Target, a velvet domain-containing protein from Mortierellaceae: MTFESVGGRIIISQAGGVTSPDSRITVRLVDMSRPEAGGITVSRQVILTGPRGRPFPIEFKILFDSQVYNPEKKYALSARIEEMTGDERLQYISAYHHPLPMNGRTLYGINILVQTIC

Starting nanobody: QVQLVESGGGLVQAGGSLRLSCTASGRTFRIYSNAWFRQAPGKEREFLATVYVIGGNTYYMDSVKGRFTISRDKGKNTVYLQMDSLKPEDTAVYYCTATDVYTDDAGYWGQGTQVTVSS

In silico complex, binder last:
């Protein structure tokens, strides 16, 4: 097993935003080549926002097994931010799966744009 | 839950066109993306195209790019598949799907509609 990573920042279009407190941020590395409409999750990272929330941009680093990476497959990232309380309200989501220029090695400087849910 | 109902399938001659519709009902606010799949007898289901609700982005498999167009009418909760330049190889049952914003999986499937392309 040889782990590489995809790293970068979760951003919003407006400067100065802060997530809700007590929420979880989930970043997913997905395989878009399979016949699932939402992609097949290959790897994920969970980040907790804590009692004061987290200001944007929010750094992420998601690991993947470079030995399982397949250059003929198409990979993408998605992100979501949801409350951990009883309602578990979804606050932010990436508008689509962000395509990645994967080459089996660590990628840096990737931005994931998320948007509020009405 | 979300319910999906396809319509618009039928028999068409090669080179012809069909427009499939898929109308969503129920908790439609949960839909993150819509997609079309097809399955010919004895073959695995084949993903064709997707459209994302928030931004309207689309993605197509090479097998249908340039011939098929996925689109969505937000006001009617309806997704379409415009199929042009149809070939006998396009004969299949066509399914519309929706991905649930909370689960990230294709959680909802229609019953399918038959498309038959004669030579």

The site on the target combined a helical patch (P35, E36, A37), strands carrying R28, I40, T41, R44, R80 and I93, and loops that included E88 to L90 and S94 to H97. Nanobody numbering is sequential along the chain. All structures and outcomes here were computed, and none was tested experimentally.

## Trial 1

Y102F/D104E, in CDR3, ranked level with the parent sequence and was not kept. F102 still lay against target L90 but lost the backbone hydrogen bond to R80. The longer E104 kept the salt bridge to target R28 and exchanged R80 for R44, suggesting that this basic patch offers an acid alternative partners.

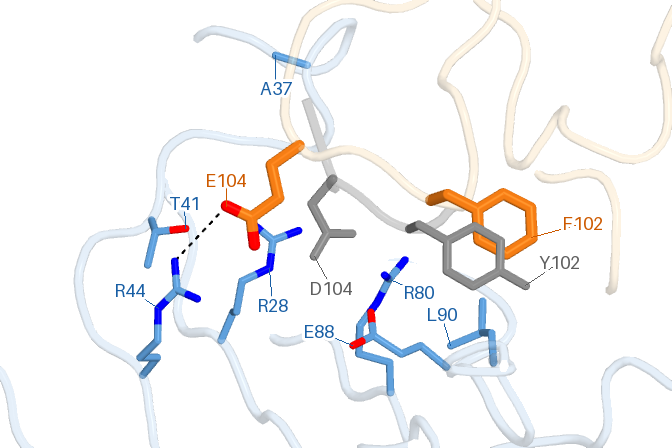
D104E/Y102F near target R28, R44, R80 and L90, with old side chains gray, new ones orange and target residues blue. Only one of the repeated predictions is pictured each time, with dashes for its possible hydrogen bonds; the text goes by what most predictions agree on, which may be fewer bonds.

## Trial 2

Y32T, in CDR1, ranked far lower. The tyrosine had rested on target I93, S94 and A95 and hydrogen-bonded to the backbone of S94 and Y96. Threonine is probably too short to do either, and no reliable binding pose emerged.

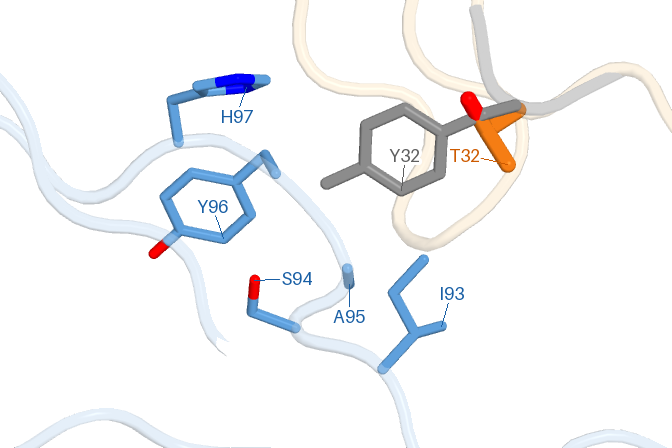
Y32T overlaid on the earlier pose, beside target I93 to H97.

## Trial 3

N57F/V101M/Y102Q came out ahead in the prediction and became the parent sequence. In CDR2, F57 extended the asparagine's contact with target Y96 to P99. In CDR3, positions 101 and 102 gave up packing on target L90 but kept their backbone bonds to R80, and Q102 added a hydrogen bond to the E88 backbone. No swap could be credited alone.

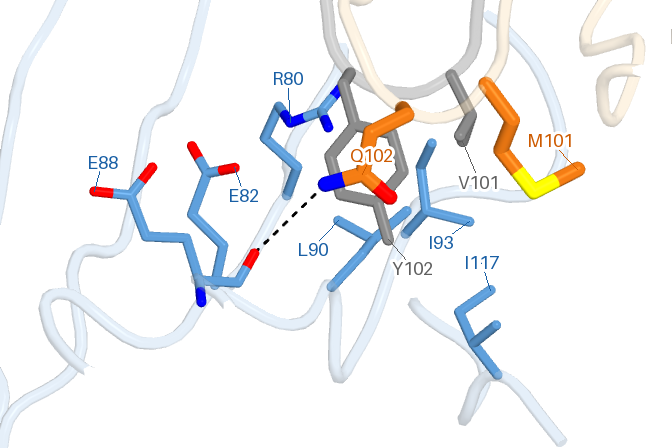
V101M/Y102Q among target R80, E88, L90 and I93.

## Trial 4

Predicted affinity was lower with I54V, in CDR2. Isoleucine had packed against target A95, whereas valine met Q115 instead, and binder T99 lost its contact with target A37. The extra carbon of isoleucine may help seat the loop on A95.

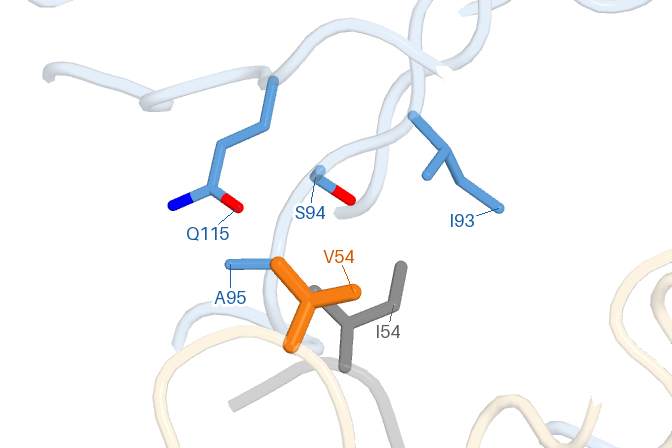
I54V near target A95 and Q115.

## Trial 5

R30N/Y32E, in CDR1, was predicted to bind far worse, and its placement was uncertain. R30 had only grazed target I117, while Y32 had covered I93, A95 and H97. Replacing that ring with a charged side chain was the likelier cause.

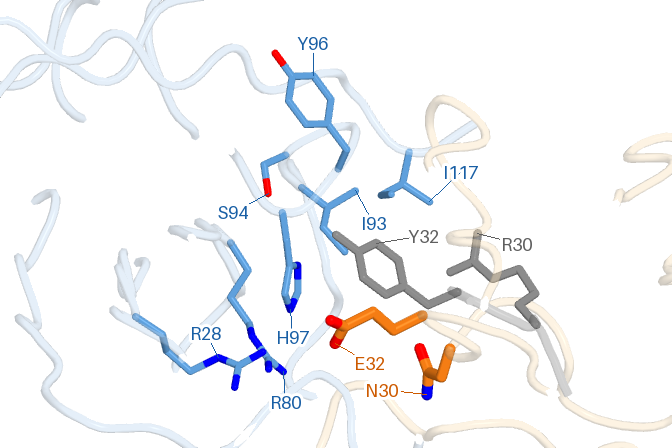
Y32E/R30N near target I93, S94, H97 and I117.

## Trial 6

Y52F, in CDR2, fell far behind in the prediction, with no dependable pose. Y52 had stacked against target Y96 and H97 and hydrogen-bonded to H97. Phenylalanine lacks only the hydroxyl, so that polar link appeared to matter greatly.

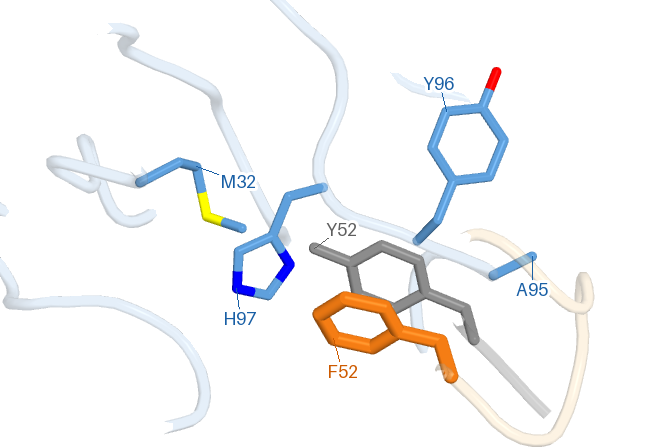
Y52F beside target Y96 and H97.

## Trial 7

Y52F/F57S/Q102G also ranked far lower and could not be placed confidently. It removed the hydroxyl at 52, the ring lying on target Y96 and P99, and the amide that reached the target's E88 backbone. Y52F alone had been enough for such a drop, so little could be learned about the other swaps.

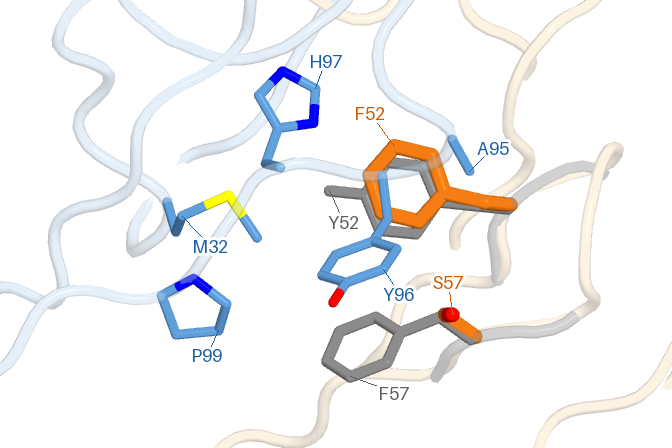
Y52F/F57S overlaid on the earlier pose, with target Y96, H97 and P99.

## Trial 8

F57R/T103Q was predicted to bind better and was carried forward. R57 gave up target P99 but both packed against Y96 and hydrogen-bonded to it, as a long chain with a polar tip can. In CDR3, T103 had brushed target R80, and Q103 made no lasting contact. Binder Y32 gained packing on target Y96, and binder D104 a salt bridge to R44. The contacts pointed to R57, though it was not tested alone.

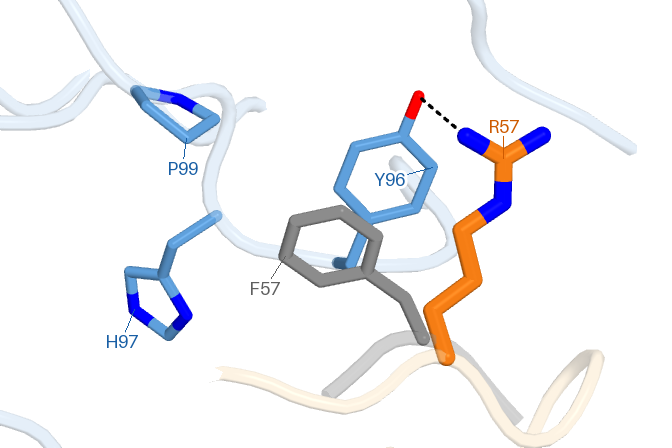
F57R beside target Y96, H97 and P99.

## Trial 9

With Y32V, predicted affinity was far lower and the pose was unresolved. Valine is hydrophobic, but it could presumably neither span target I93 to H97 as the ring had, nor replace the hydrogen bonds to the S94 and Y96 backbone.

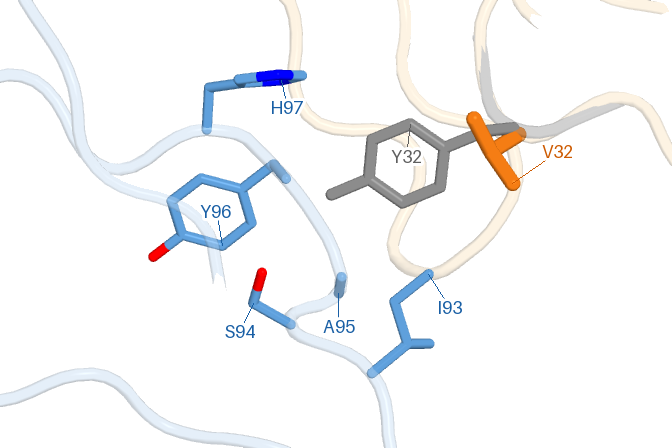
Y32V overlaid on the earlier pose, against target I93 to H97.

## Trial 10

Y52L/D104L/D105Y came out far behind in the prediction, without a credible pose. In CDR3, D104 had formed salt bridges with target R28, R44 and R80, while D105 had paired with R28, packed on I40 and hydrogen-bonded to T41. Neutral replacements would leave those arginines without partners, though losing Y52 might itself explain the result.

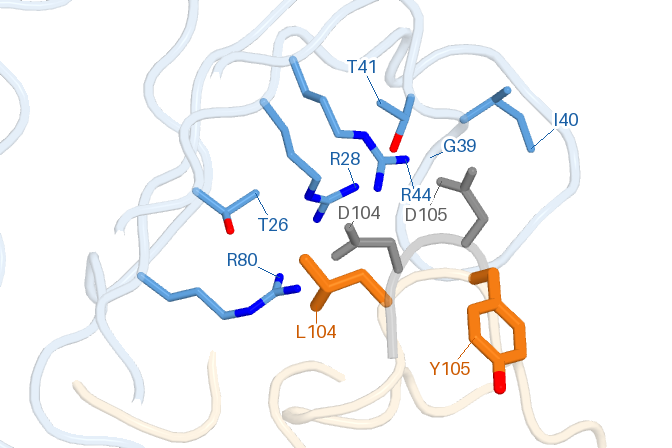
D105Y/D104L overlaid on the earlier pose, near target R28, T41, R44 and R80.

## Trial 11

S33A/R57Y/A98I ranked far lower. Y57 packed on target A95 and Y96 but lost the arginine's hydrogen bond. Position 33, in CDR1, made no stable contact before or after, and I98, in CDR3, just reached target A37. Binder Y32 lost its hold on target A95 and Y96, so the swaps may have acted partly by disturbing that residue.

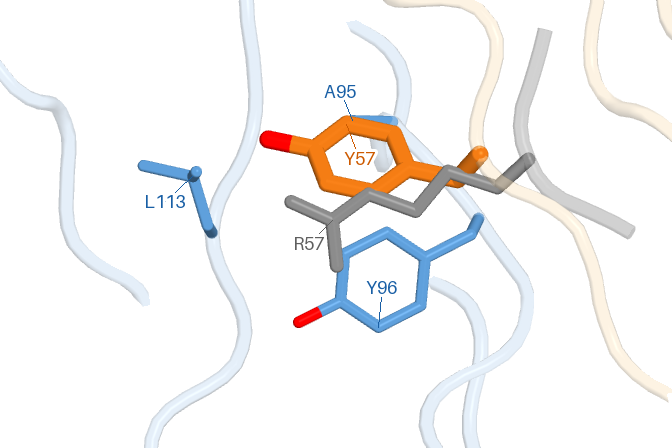
R57Y near target A95 and Y96.

## Trial 12

Reverting with M101V left predicted affinity far lower and the pose uncertain. In the parent sequence, methionine now lay on target L90 and I93, a hydrophobic patch suited to its flexible length. Valine had been tolerated in the starting design, so this preference probably depended on the swaps made since.

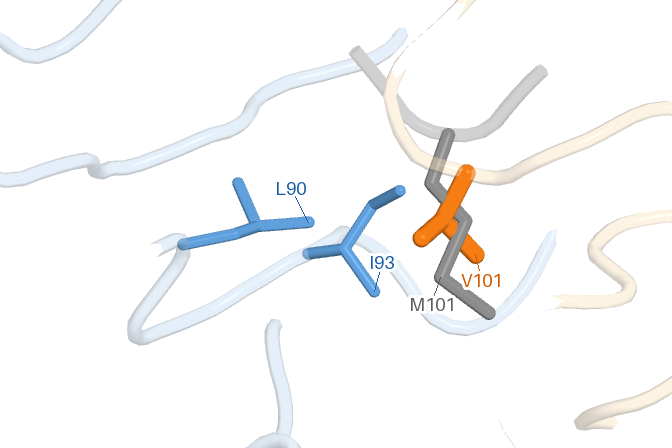
M101V beside target L90 and I93.

## Trial 13

T50M, in CDR2, ranked higher and became the parent sequence. Threonine had made no consistent contact, and methionine only skimmed target P35. However, binder D105 and A106 gained backbone-to-backbone hydrogen bonds with target A37. The benefit may have been indirect, with the larger side chain helping to settle CDR3.

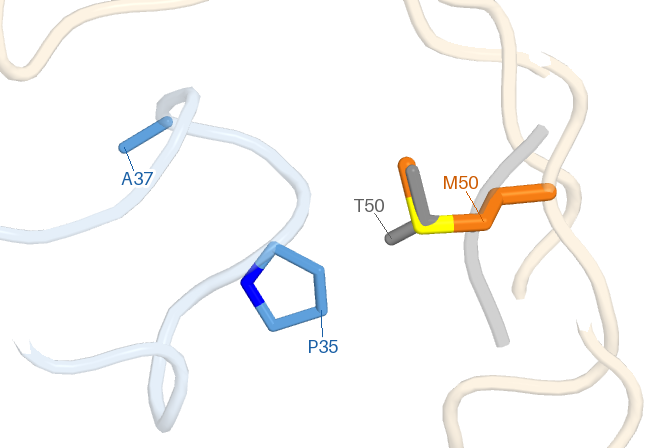
T50M near target P35 and A37.

## Trial 14

D104Y/D105Y was predicted to bind far worse and gave no trustworthy pose. Y52 was intact this time, so the drop belonged to the aspartate pair. Bulky, neutral rings could not replace the salt bridges to target R28, R44 and R80, and may have crowded T41.

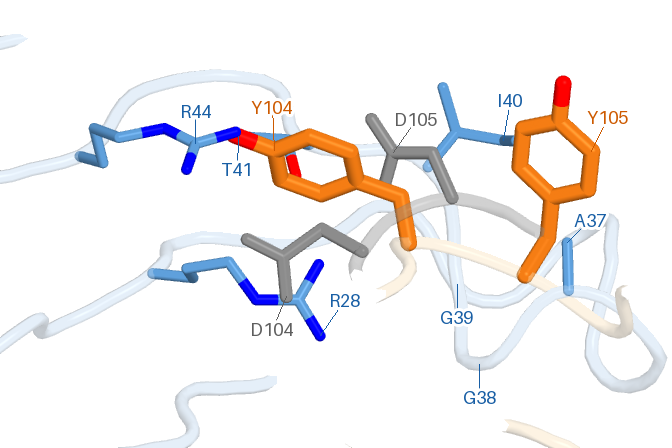
D104Y/D105Y overlaid on the earlier pose, near target R28, T41 and R44.

## Trial 15

Y52R/D105R finished far behind in the prediction, again with no settled pose. It removed the ring from target Y96 and H97 and put a positive charge where aspartate had paired with target R28. Lost packing and charge repulsion were both plausible causes.

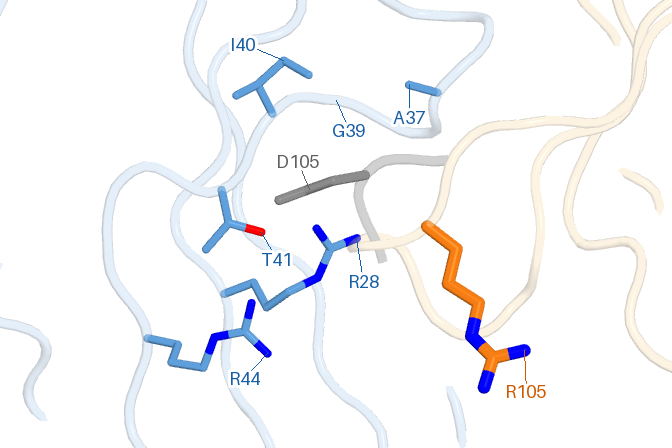
D105R overlaid on the earlier pose, near target R28, I40 and T41.

## Trial 16

T97S/D105S, in CDR3, ranked lower. S97 lost the threonine's packing on target E36. S105 only grazed target A37, giving up the links to R28, I40 and T41, and binder A106 lost its backbone bond to A37. A new hydrogen bond from binder Y59 to target K74 evidently did not compensate.

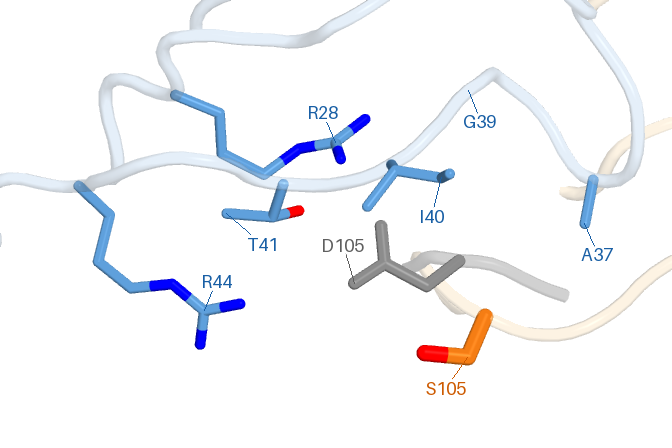
D105S near target R28, A37, I40 and T41.

## Trial 17

Predicted affinity was far lower for Y52W/R57N. Tryptophan spread across target M32, A95, Y96 and H97 but made no hydrogen bond to H97, and N57 touched Y96 without bonding to it. The nanobody shifted, and its Y32 lost contact with target A95 and Y96. Broader packing apparently did not make up for the lost polar links.

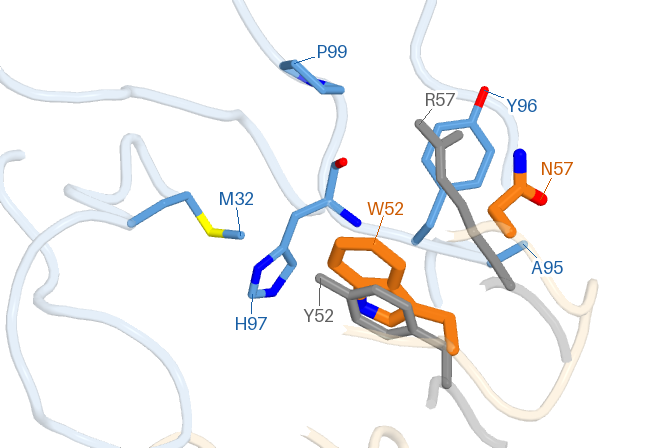
Y52W/R57N among target M32, A95, Y96 and H97.

## Trial 18

Y32G/Y52N/A106D ranked far lower, and no convincing pose was found. Both tyrosine rings on the target's I93 to H97 stretch were gone, which probably sufficed. A106, in CDR3, had bonded to target A37 through its backbone, and the effect of aspartate there could not be separated.

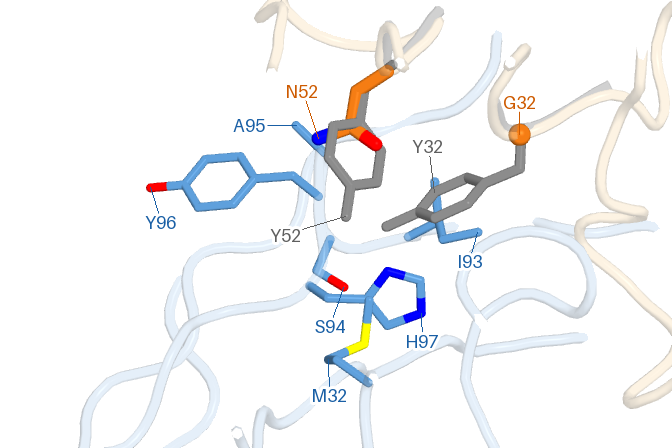
Y32G/Y52N overlaid on the earlier pose, against target I93 to H97.

## Trial 19

Y32R/R57Y/A98G came out far behind in the prediction. R32 kept target I93 and the S94 backbone bond and added a hydrogen bond to H97, but no longer covered A95 or Y96. Y57 packed on target Y96 and P99 without a hydrogen bond, and G98 lost a faint contact with E36. The pose moved, and binder T97 and T99 came away from target E36 to G38. Arginine seemed only a partial substitute for the ring at 32.

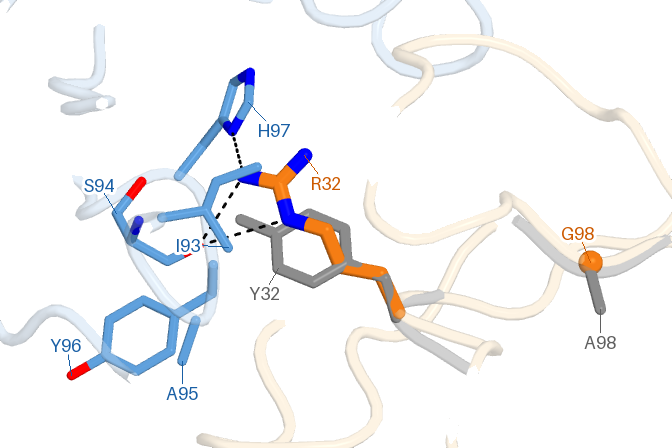
Y32R/A98G near target I93 to H97, with the old binder overlaid on the new pose.

## What the target favors

The best design came from trial 13 and carried T50M/N57R/V101M/Y102Q/T103Q. It ranked far higher than the starting nanobody, with a confidently predicted interface.

Final sequence: QVQLVESGGGLVQAGGSLRLSCTASGRTFRIYSNAWFRQAPGKEREFLAMVYVIGGRTYYMDSVKGRFTISRDKGKNTVYLQMDSLKPEDTAVYYCTATDMQQDDAGYWGQGTQVTVSS

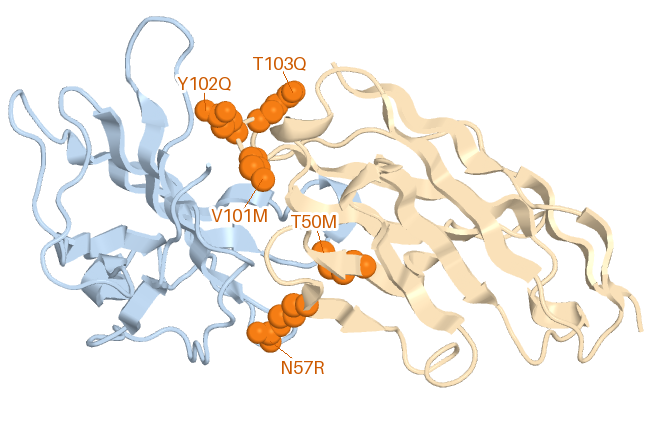
The final complex, with the target pale blue, the binder pale orange and side chains that differ from the start as orange spheres.

On the target's I93 to H97 stretch, the predictions favored tyrosines at binder positions 32 and 52, each combining ring packing with hydrogen bonding. Beside them, they favored isoleucine at 54 against target A95 and, less certainly, arginine at 57 against Y96.

At the target's R28, R44 and R80, they favored acids at binder 104 and 105, with glutamate apparently tolerated at 104. Methionine at binder 101 suited target L90 and I93, while glutamine at 102 hydrogen-bonded to E82 and the E88 backbone. The target's P35 to A37 helix was met by framework aromatics, binder T97 and T99, and the CDR3 backbone, seemingly helped by methionine at 50.

The predictions argued against replacing either tyrosine, even with another aromatic at 52, against shortening 54 or 101, and against neutral or positive residues in place of the aspartate pair.